# An antibody Fv on the helical face of a DUF3791 protein

The binder covers a mostly helical surface of a DUF3791 domain-containing protein from the FCB group of bacteria. Aromatic and aliphatic side chains lie there beside a run of aspartates, with a few basic residues around the edges.

Target sequence: MTYEQLDFTTYCIGLLACRLGMNQRDVYDKLKESSILDDYIVKAYEVLHTFSSDYIADDLLGYMKEKGVIE

Starting antibody Fv: VH: EVQLVESGGGLVQPGGSLRLSCVASGFTDDYYRMNWVRQAPGKGLEWLSYISSKEGYMYYADSVKGRFTISRDNAKNSMYLQMNSLRAEDTAVYYCVRRDYRRTGGYSPMTFQSWGQGTLVTVSS VL: DIVMTQSPLSLPVTPGEPASISCRSSQSLLLFDRTKLDWYLQKPGQSPQLLIYLGSNRASGVPDRFSGSGSGTDFTLKISRVEAEDVGVYYCMQDFGTYTFGQGTRLEIK

Structure prediction before any mutation:
Amino acid sequence: MTYEQLDFTTYCIGLLACRLGMNQRDVYDKLKESSILDDYIVKAYEVLHTFSSDYIADDLLGYMKEKGVIE
Amino acid sequence: EVQLVESGGGLVQPGGSLRLSCVASGFTDDYYRMNWVRQAPGKGLEWLSYISSKEGYMYYADSVKGRFTISRDNAKNSMYLQMNSLRAEDTAVYYCVRRDYRRTGGYSPMTFQSWGQGTLVTVSS
Amino acid sequence: DIVMTQSPLSLPVTPGEPASISCRSSQSLLLFDRTKLDWYLQKPGQSPQLLIYLGSNRASGVPDRFSGSGSGTDFTLKISRVEAEDVGVYYCMQDFGTYTFGQGTRLEIK
């Protein structure tokens, strides 16, 4: 994981924590449990980081619901 | 069932202004995005703008950027489109469209699932 | 800007026969394992309705004669046996950071 990927991952966790009203540790755990963190956020960094913050948040929320880690 | 009802369409002269409204009923979940999509007579669909559920992110297609302003009032379950500097090319049926991720049978698609009936805007001298 | 190109723009079909509609994007719509491409049907006098999401998944209530396929930049919507109720305009739409519809394909019964 590069510095840029780590920074982006931290940024995504912050976006989701705000949207979900959850602390960042719980968001991290759910993203890790679903493999969205390692297989999507990190690996798709080169494209995903170019999208608006609102698009990223909505996309990740939808993916977390698909994976069943949020209601 | 989610229902979307557009209003505010009508006849307006070029250079004029018009404000469209969209009222949602059914539920008030904060995790959905509201959109405007238009369809000129005999033409295809054109996405125009969306506003995020948690504001205040607003995005516009290039064709309307700087002339149209989207807004929402979550307390009234309402969304608005302020249209300024109208042109003949803006003549269309305007749809209010909700993008949501209601879970049904395991998948929760982030798609344009809920559409209003549309409101007609005619820009003519 | 992502350009979405549909073909054909007009598709007359005999009832009971298959139909195929093509959609091409100016750049890949594949983000990891997700194909950011949806299909909509607008029946005469109605608002559009979702048919297919994420390239190949049928929306709730959509008959199994409808199928979506393709990846990258080339996508196909197929109807295995066209019925009279399938008449309307079919749109592909990209969902890759923004939203863009194709020009539409008008399916008609001949």

Numbering runs sequentially along each chain shown. Binder residues are marked heavy or light, and unmarked residues belong to the target. Structures and binding changes alike come from computation, with nothing measured in a laboratory. Each round alters the baseline, the best design up to that point.

## The light-chain footprint

Round 1 makes the swap light F96S in CDR-L3, where the phenylalanine rests against V47 and F51. Engineered into the baseline, it is predicted to loosen binding. The variant has no reliable pose, so its contacts cannot be read. Serine is small and polar, and probably leaves uncovered a hydrophobic patch that the ring buries.

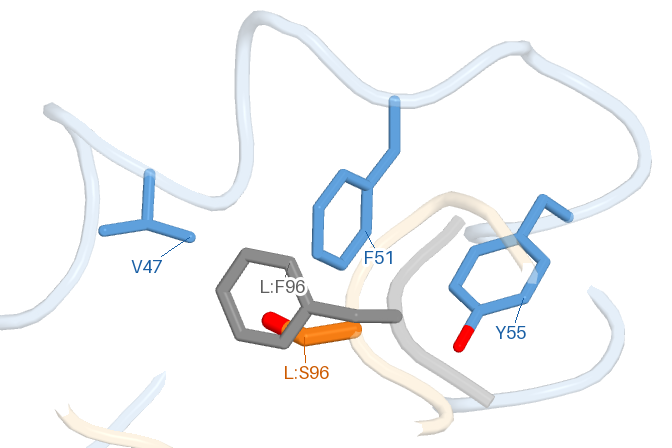
Light F96S near V47, F51 and Y55, with the old side chain in gray, the new one in orange and target residues in blue. Throughout, dashed lines are the polar contacts of just the one model drawn; the text goes by what most predictions agree on, which may be fewer bonds.

Round 2 tries light K36R in CDR-L1, replacing a lysine that forms a salt bridge with D59. Relative to the baseline, the swap weakens the predicted association. Again the complex cannot be placed with confidence. The charge is conserved, so the broader guanidinium group may simply fit less well than an amine. The starting design remains the baseline.

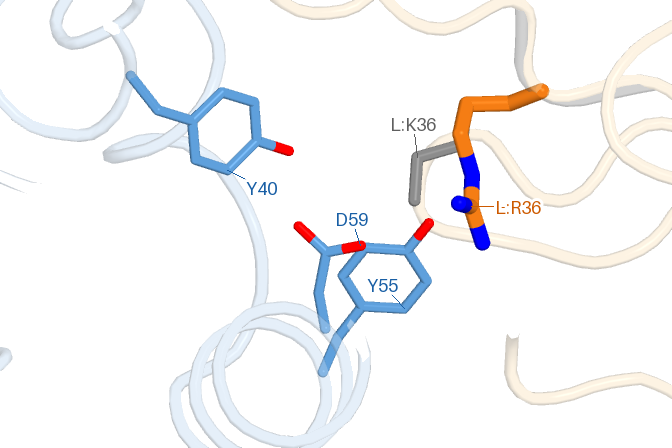
Light K36R laid onto the earlier design's pose, with Y40, Y55 and D59.

## The rim of the interface

Round 3 combines heavy Y31R in CDR-H1 with heavy Y101F in CDR-H3. The first tyrosine leans on R19 and hydrogen-bonds to its backbone, while the second lies against K65. The variant is predicted to associate about as readily as the baseline and is not kept. Heavy R31 only grazes R19, but heavy F101 reaches L61 and G62 as well as K65, and heavy Y50 gains a hydrogen bond to the target's S52. Losses and gains may cancel.

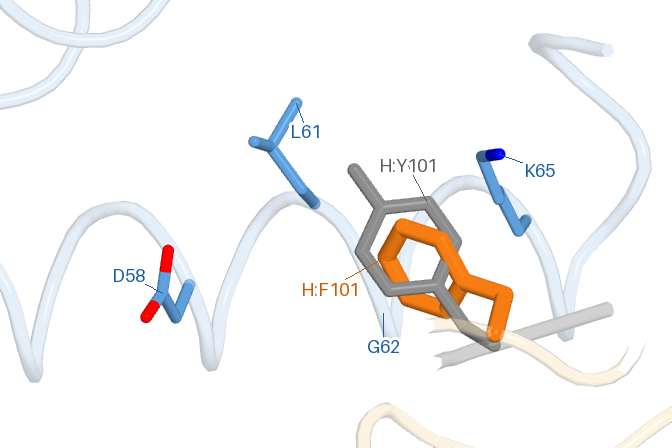
Heavy Y101F beside D58, L61, G62 and K65.

Round 4 pairs heavy Y101W with light F32T. The tyrosine touches K65, and the phenylalanine, in CDR-L1, lies on D39 and Y40. Built into the baseline, the pair is predicted to tighten binding greatly, and both swaps carry forward. Heavy W101 spreads over L61, G62 and K65, and light T32 settles against Y40, K43 and A44. A broad indole plausibly suits the helix surface left open by a glycine, while a compact threonine may nestle where a ring cannot. Neither swap is tested alone, so the credit belongs to the pair.

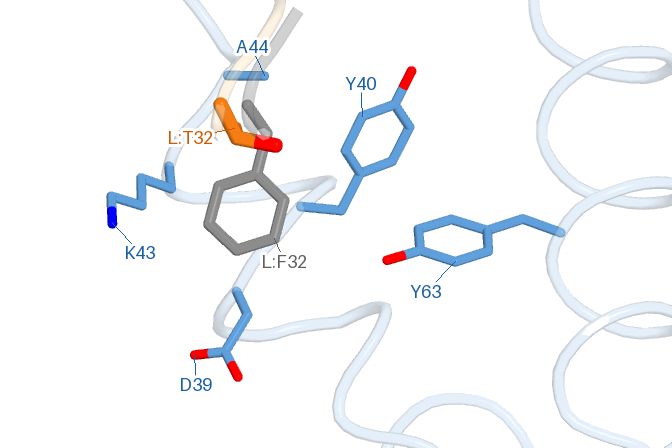
Light F32T among D39, Y40, K43, A44 and Y63.

Round 5 introduces heavy R33K and light R34Y. The heavy-chain arginine, in CDR-H1, lies against D58 and forms a salt bridge with it. The light-chain arginine, in CDR-L1, rests on Y40 and Y63 and pairs with E66. The swaps weaken the computed association and are set aside. Heavy K33 bridges both D54 and D58, while light Y34 keeps the aromatic contacts but cannot form the E66 salt bridge. Light K36 gains a hydrogen bond to Y63, and light L31 loses touch with L48. The missing charge pair is a plausible cost, though this round alone cannot separate the swaps.

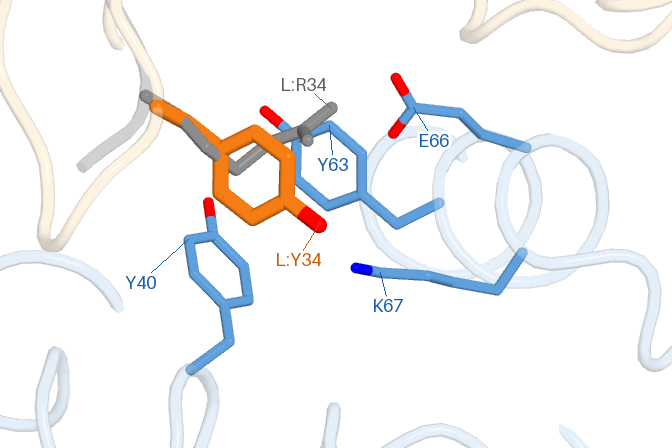
Light R34Y beside Y40, Y63, E66 and K67.

## D54 and the outlying loop contacts

Round 6 makes heavy S52T in CDR-H2, where the serine just brushes D54. This variant is expected to associate less readily than the baseline and is dropped. Yet the threonine rests on D54 and hydrogen-bonds to it, and heavy R33 gains a hydrogen bond to the D54 backbone. These contacts do not explain the decline, a reminder that added contacts need not mean a better design.

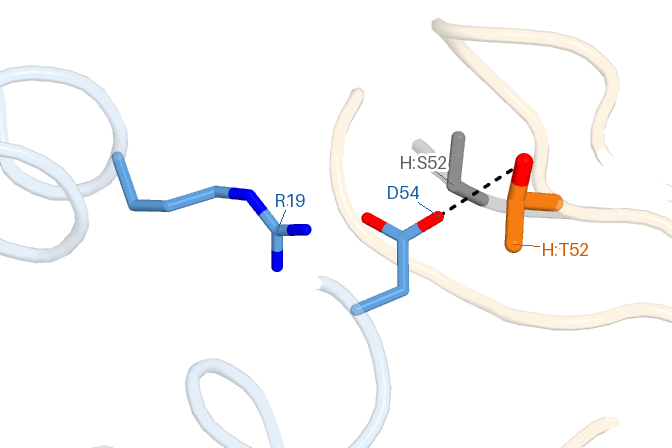
Heavy S52T with R19 and D54.

Round 7 moves one position along to heavy S53T, at a serine in marginal contact with R19. Placed in the baseline, the swap is predicted to preserve binding. The threonine makes no lasting contact with the target, suggesting that this position contributes little. The serine stays.

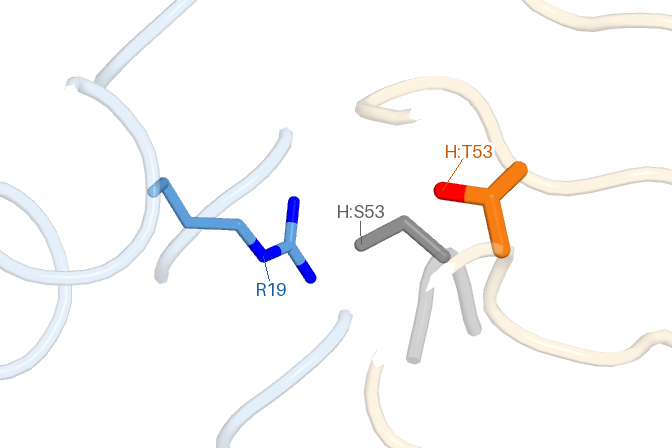
Heavy S53T near R19.

Round 8 joins heavy Y107F in CDR-H3 to light T32N. The tyrosine lies against E66, and the threonine against Y40, K43 and A44. Relative to the baseline, the predicted association weakens sharply, and neither swap is kept. Heavy F107 has no stable contact. Light N32 hydrogen-bonds to the D39 backbone and still touches Y40, but leaves K43 and A44. A polar amide may be a poor substitute for threonine's methyl group there, although either swap could be responsible.

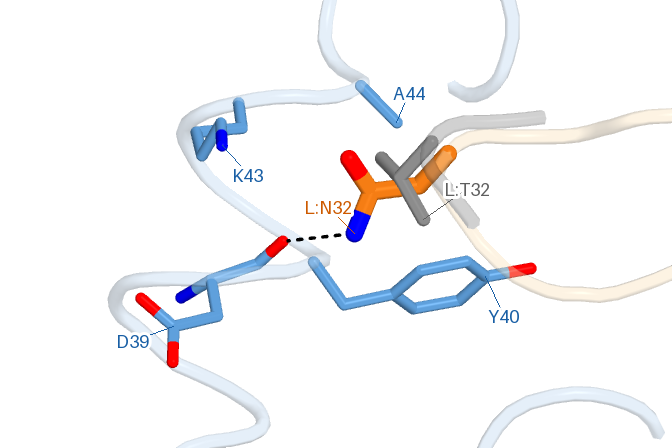
Light T32N among D39, Y40, K43 and A44.

Round 9 revisits heavy S52T, now with heavy S108L in CDR-H3. The two serines make only glancing contact, with D54 and G62 respectively. The variant is predicted to associate far less readily, so the baseline stands. Heavy T52 lies on D54, and heavy R33 again bonds to that residue's backbone, but heavy L108 finds no steady partner. The drop exceeds that for heavy S52T alone, so the leucine probably adds a penalty, perhaps by disturbing its loop.

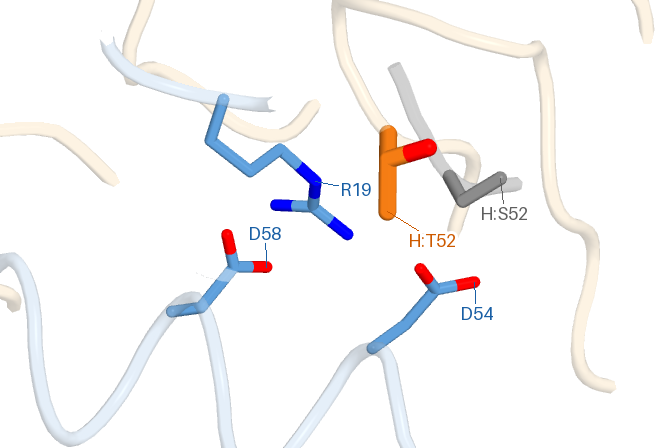
Heavy S52T with R19, D54 and D58.

Round 10 tests heavy R33K by itself, replacing the arginine that rests on and pairs with D58. Engineered into the baseline, it tightens predicted binding and carries forward. The lysine forms salt bridges with both D54 and D58, which lie a helical turn apart, and its compact amine seems well placed to serve the two. Since round 5 starts from the same baseline, its decline now points to light R34Y.

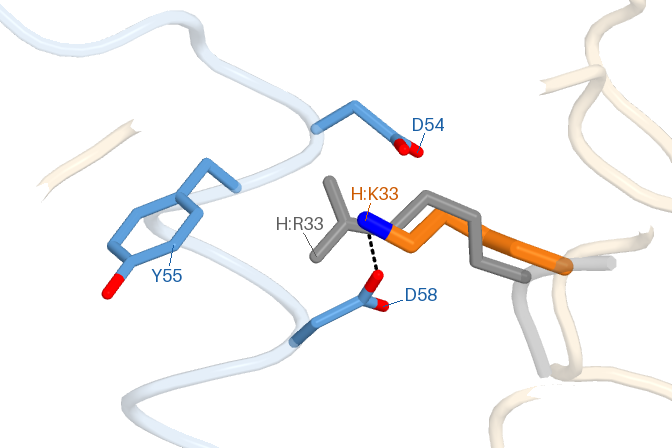
Heavy R33K facing D54, Y55 and D58.

## The third loops of both chains

Round 11 combines heavy M110Y in CDR-H3 with light G97M in CDR-L3. The methionine lies against D58, and the glycine's backbone hydrogen-bonds to Y55. Against the baseline, the computed association is much weaker, and the pair is discarded. No dependable pose emerges. Both swaps add bulk near the middle of the interface, so crowding is a reasonable guess, but its source is unresolved.

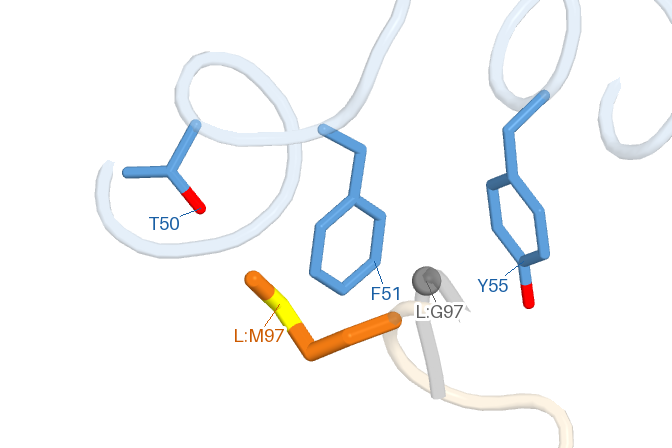
Light G97M laid onto the earlier design's pose, with T50, F51 and Y55.

Round 12 makes heavy Y107G and heavy S108G. In the current baseline the tyrosine touches K65 and E66, while the serine has no consistent contact. The double variant is predicted to associate more readily and becomes the baseline. Heavy G107 makes no steady contact, and heavy G108 only skims G62, K65 and E66, so the contacts do not account for the gain. Two glycines may let CDR-H3 bend more comfortably beside the helix, though their separate effects are unknown.

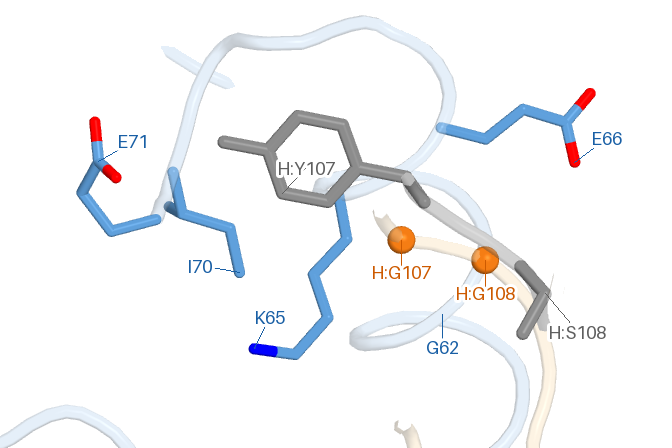
Heavy Y107G and heavy S108G near G62, K65, E66, I70 and E71.

## The charged contacts and their neighbours

Round 13 applies heavy K33R. The lysine bridges D54 and D58, and also sits close to the like-charged R19. Introduced into this baseline, the swap is predicted to loosen binding greatly, and lysine is retained. The arginine touches both aspartates but forms a salt bridge only with D58, while heavy G107 gains a backbone-to-backbone hydrogen bond with E66. Together with round 10, this suggests that pairing with both carboxylates matters more than positive charge alone.

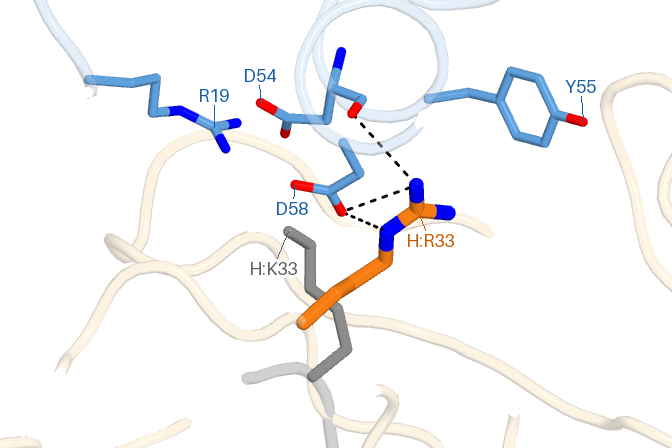
Heavy K33R among R19, D54, Y55 and D58.

Round 14 pairs heavy Y50R in CDR-H2 with light R34W. The tyrosine rests on D54 and hydrogen-bonds to it, while the arginine lies on Y40 and Y63 and bridges to E66. Relative to the baseline, the predicted association weakens severely, and neither swap survives. The pose is too uncertain to interpret. Tryptophan cannot supply the E66 salt bridge, and a new arginine might crowd the positive charge already at D54, so either could contribute.

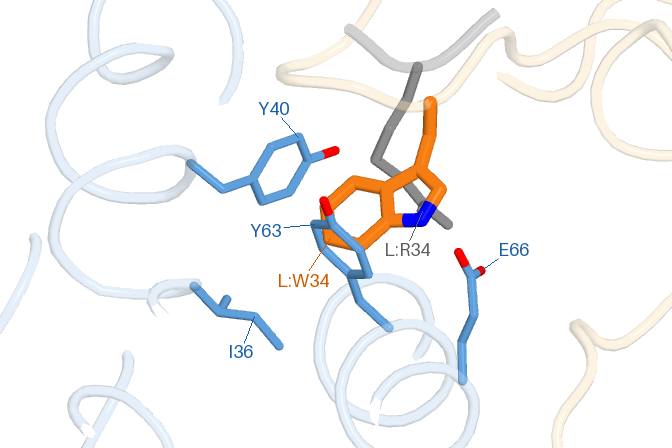
Light R34W laid onto the earlier design's pose, with I36, Y40, Y63 and E66.

Round 15 combines heavy K33R with light F96I, replacing the lysine that bridges D54 and D58 and the ring that covers V47 and F51. The variant is expected to associate far less readily than the baseline, which stays in place. It yields no trustworthy pose. Heavy K33R already causes a large decline alone, so little can be concluded about the isoleucine.

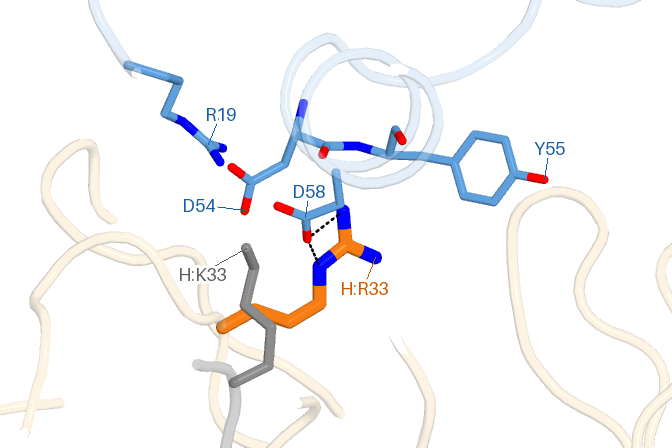
Heavy K33R with R19, D54, Y55 and D58.

Round 16 makes heavy E55Q in CDR-H2 and light R34F. The glutamate forms a salt bridge with R19, and the arginine forms one with E66 while resting on Y40 and Y63. Engineered into the baseline, the swaps are predicted to loosen binding greatly and are not adopted. The Fv takes a different pose, with heavy Q55 grazing F51 and light F34 against L6. Removing charge pairs from both flanks may cost the binder its orientation.

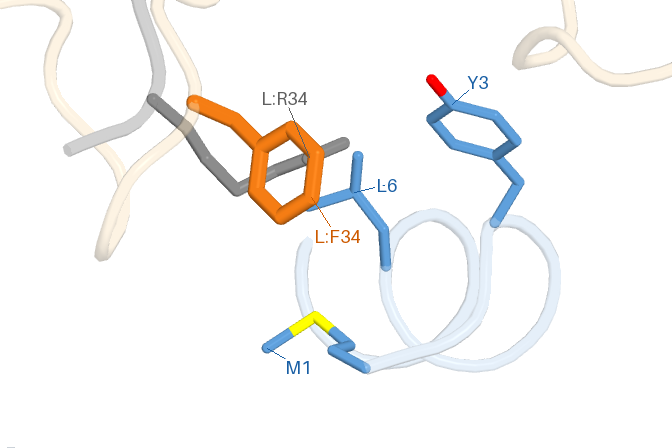
Light R34F, with the old binder laid onto the new pose, near M1, Y3 and L6.

## What the target wants

The best design is that of round 12, carrying heavy R33K, Y101W, Y107G and S108G with light F32T. It is predicted to bind far better than the start, and its interface is modelled with confidence.

Final design: VH: EVQLVESGGGLVQPGGSLRLSCVASGFTDDYYKMNWVRQAPGKGLEWLSYISSKEGYMYYADSVKGRFTISRDNAKNSMYLQMNSLRAEDTAVYYCVRRDWRRTGGGGPMTFQSWGQGTLVTVSS VL: DIVMTQSPLSLPVTPGEPASISCRSSQSLLLTDRTKLDWYLQKPGQSPQLLIYLGSNRASGVPDRFSGSGSGTDFTLKISRVEAEDVGVYYCMQDFGTYTFGQGTRLEIK

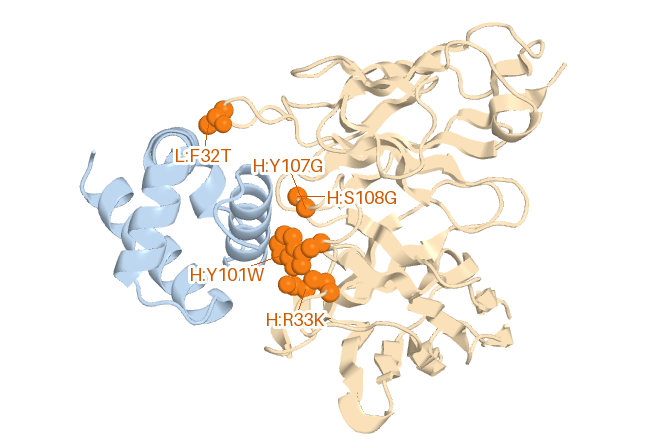
The whole final complex, with the target in pale blue, the binder in pale orange and side chains that differ from the start as orange spheres.

The predictions favor precisely shaped charges. Lysine is preferred to arginine at heavy 33, between D54 and D58, and at light 36, opposite D59. Light R34 pairs with E66 while covering Y40 and Y63, and every variant with an aromatic residue there fares worse, though always with a second swap. Heavy E55 meets R19 on the other flank.

They also favor hydrophobic cover matched to the surface: light F96 over V47 and F51, and light L31 across Y40, A44, V47 and L48. The broad heavy W101, along the helix from D58 to K65, is favored together with the small light T32 beside Y40 and A44. The final design also holds Y55 through hydrogen bonds from light D95 and G97, D54 through heavy Y50 and Y57, and D58 through heavy M110. At heavy 107 and 108, a pair of glycines does best among the combinations tried.

The changes the predictions disfavor are serine at light 96, threonine at heavy 52, probably leucine at heavy 108, added bulk at heavy 110 and light 97 together, and giving up the salt bridges that flank the site.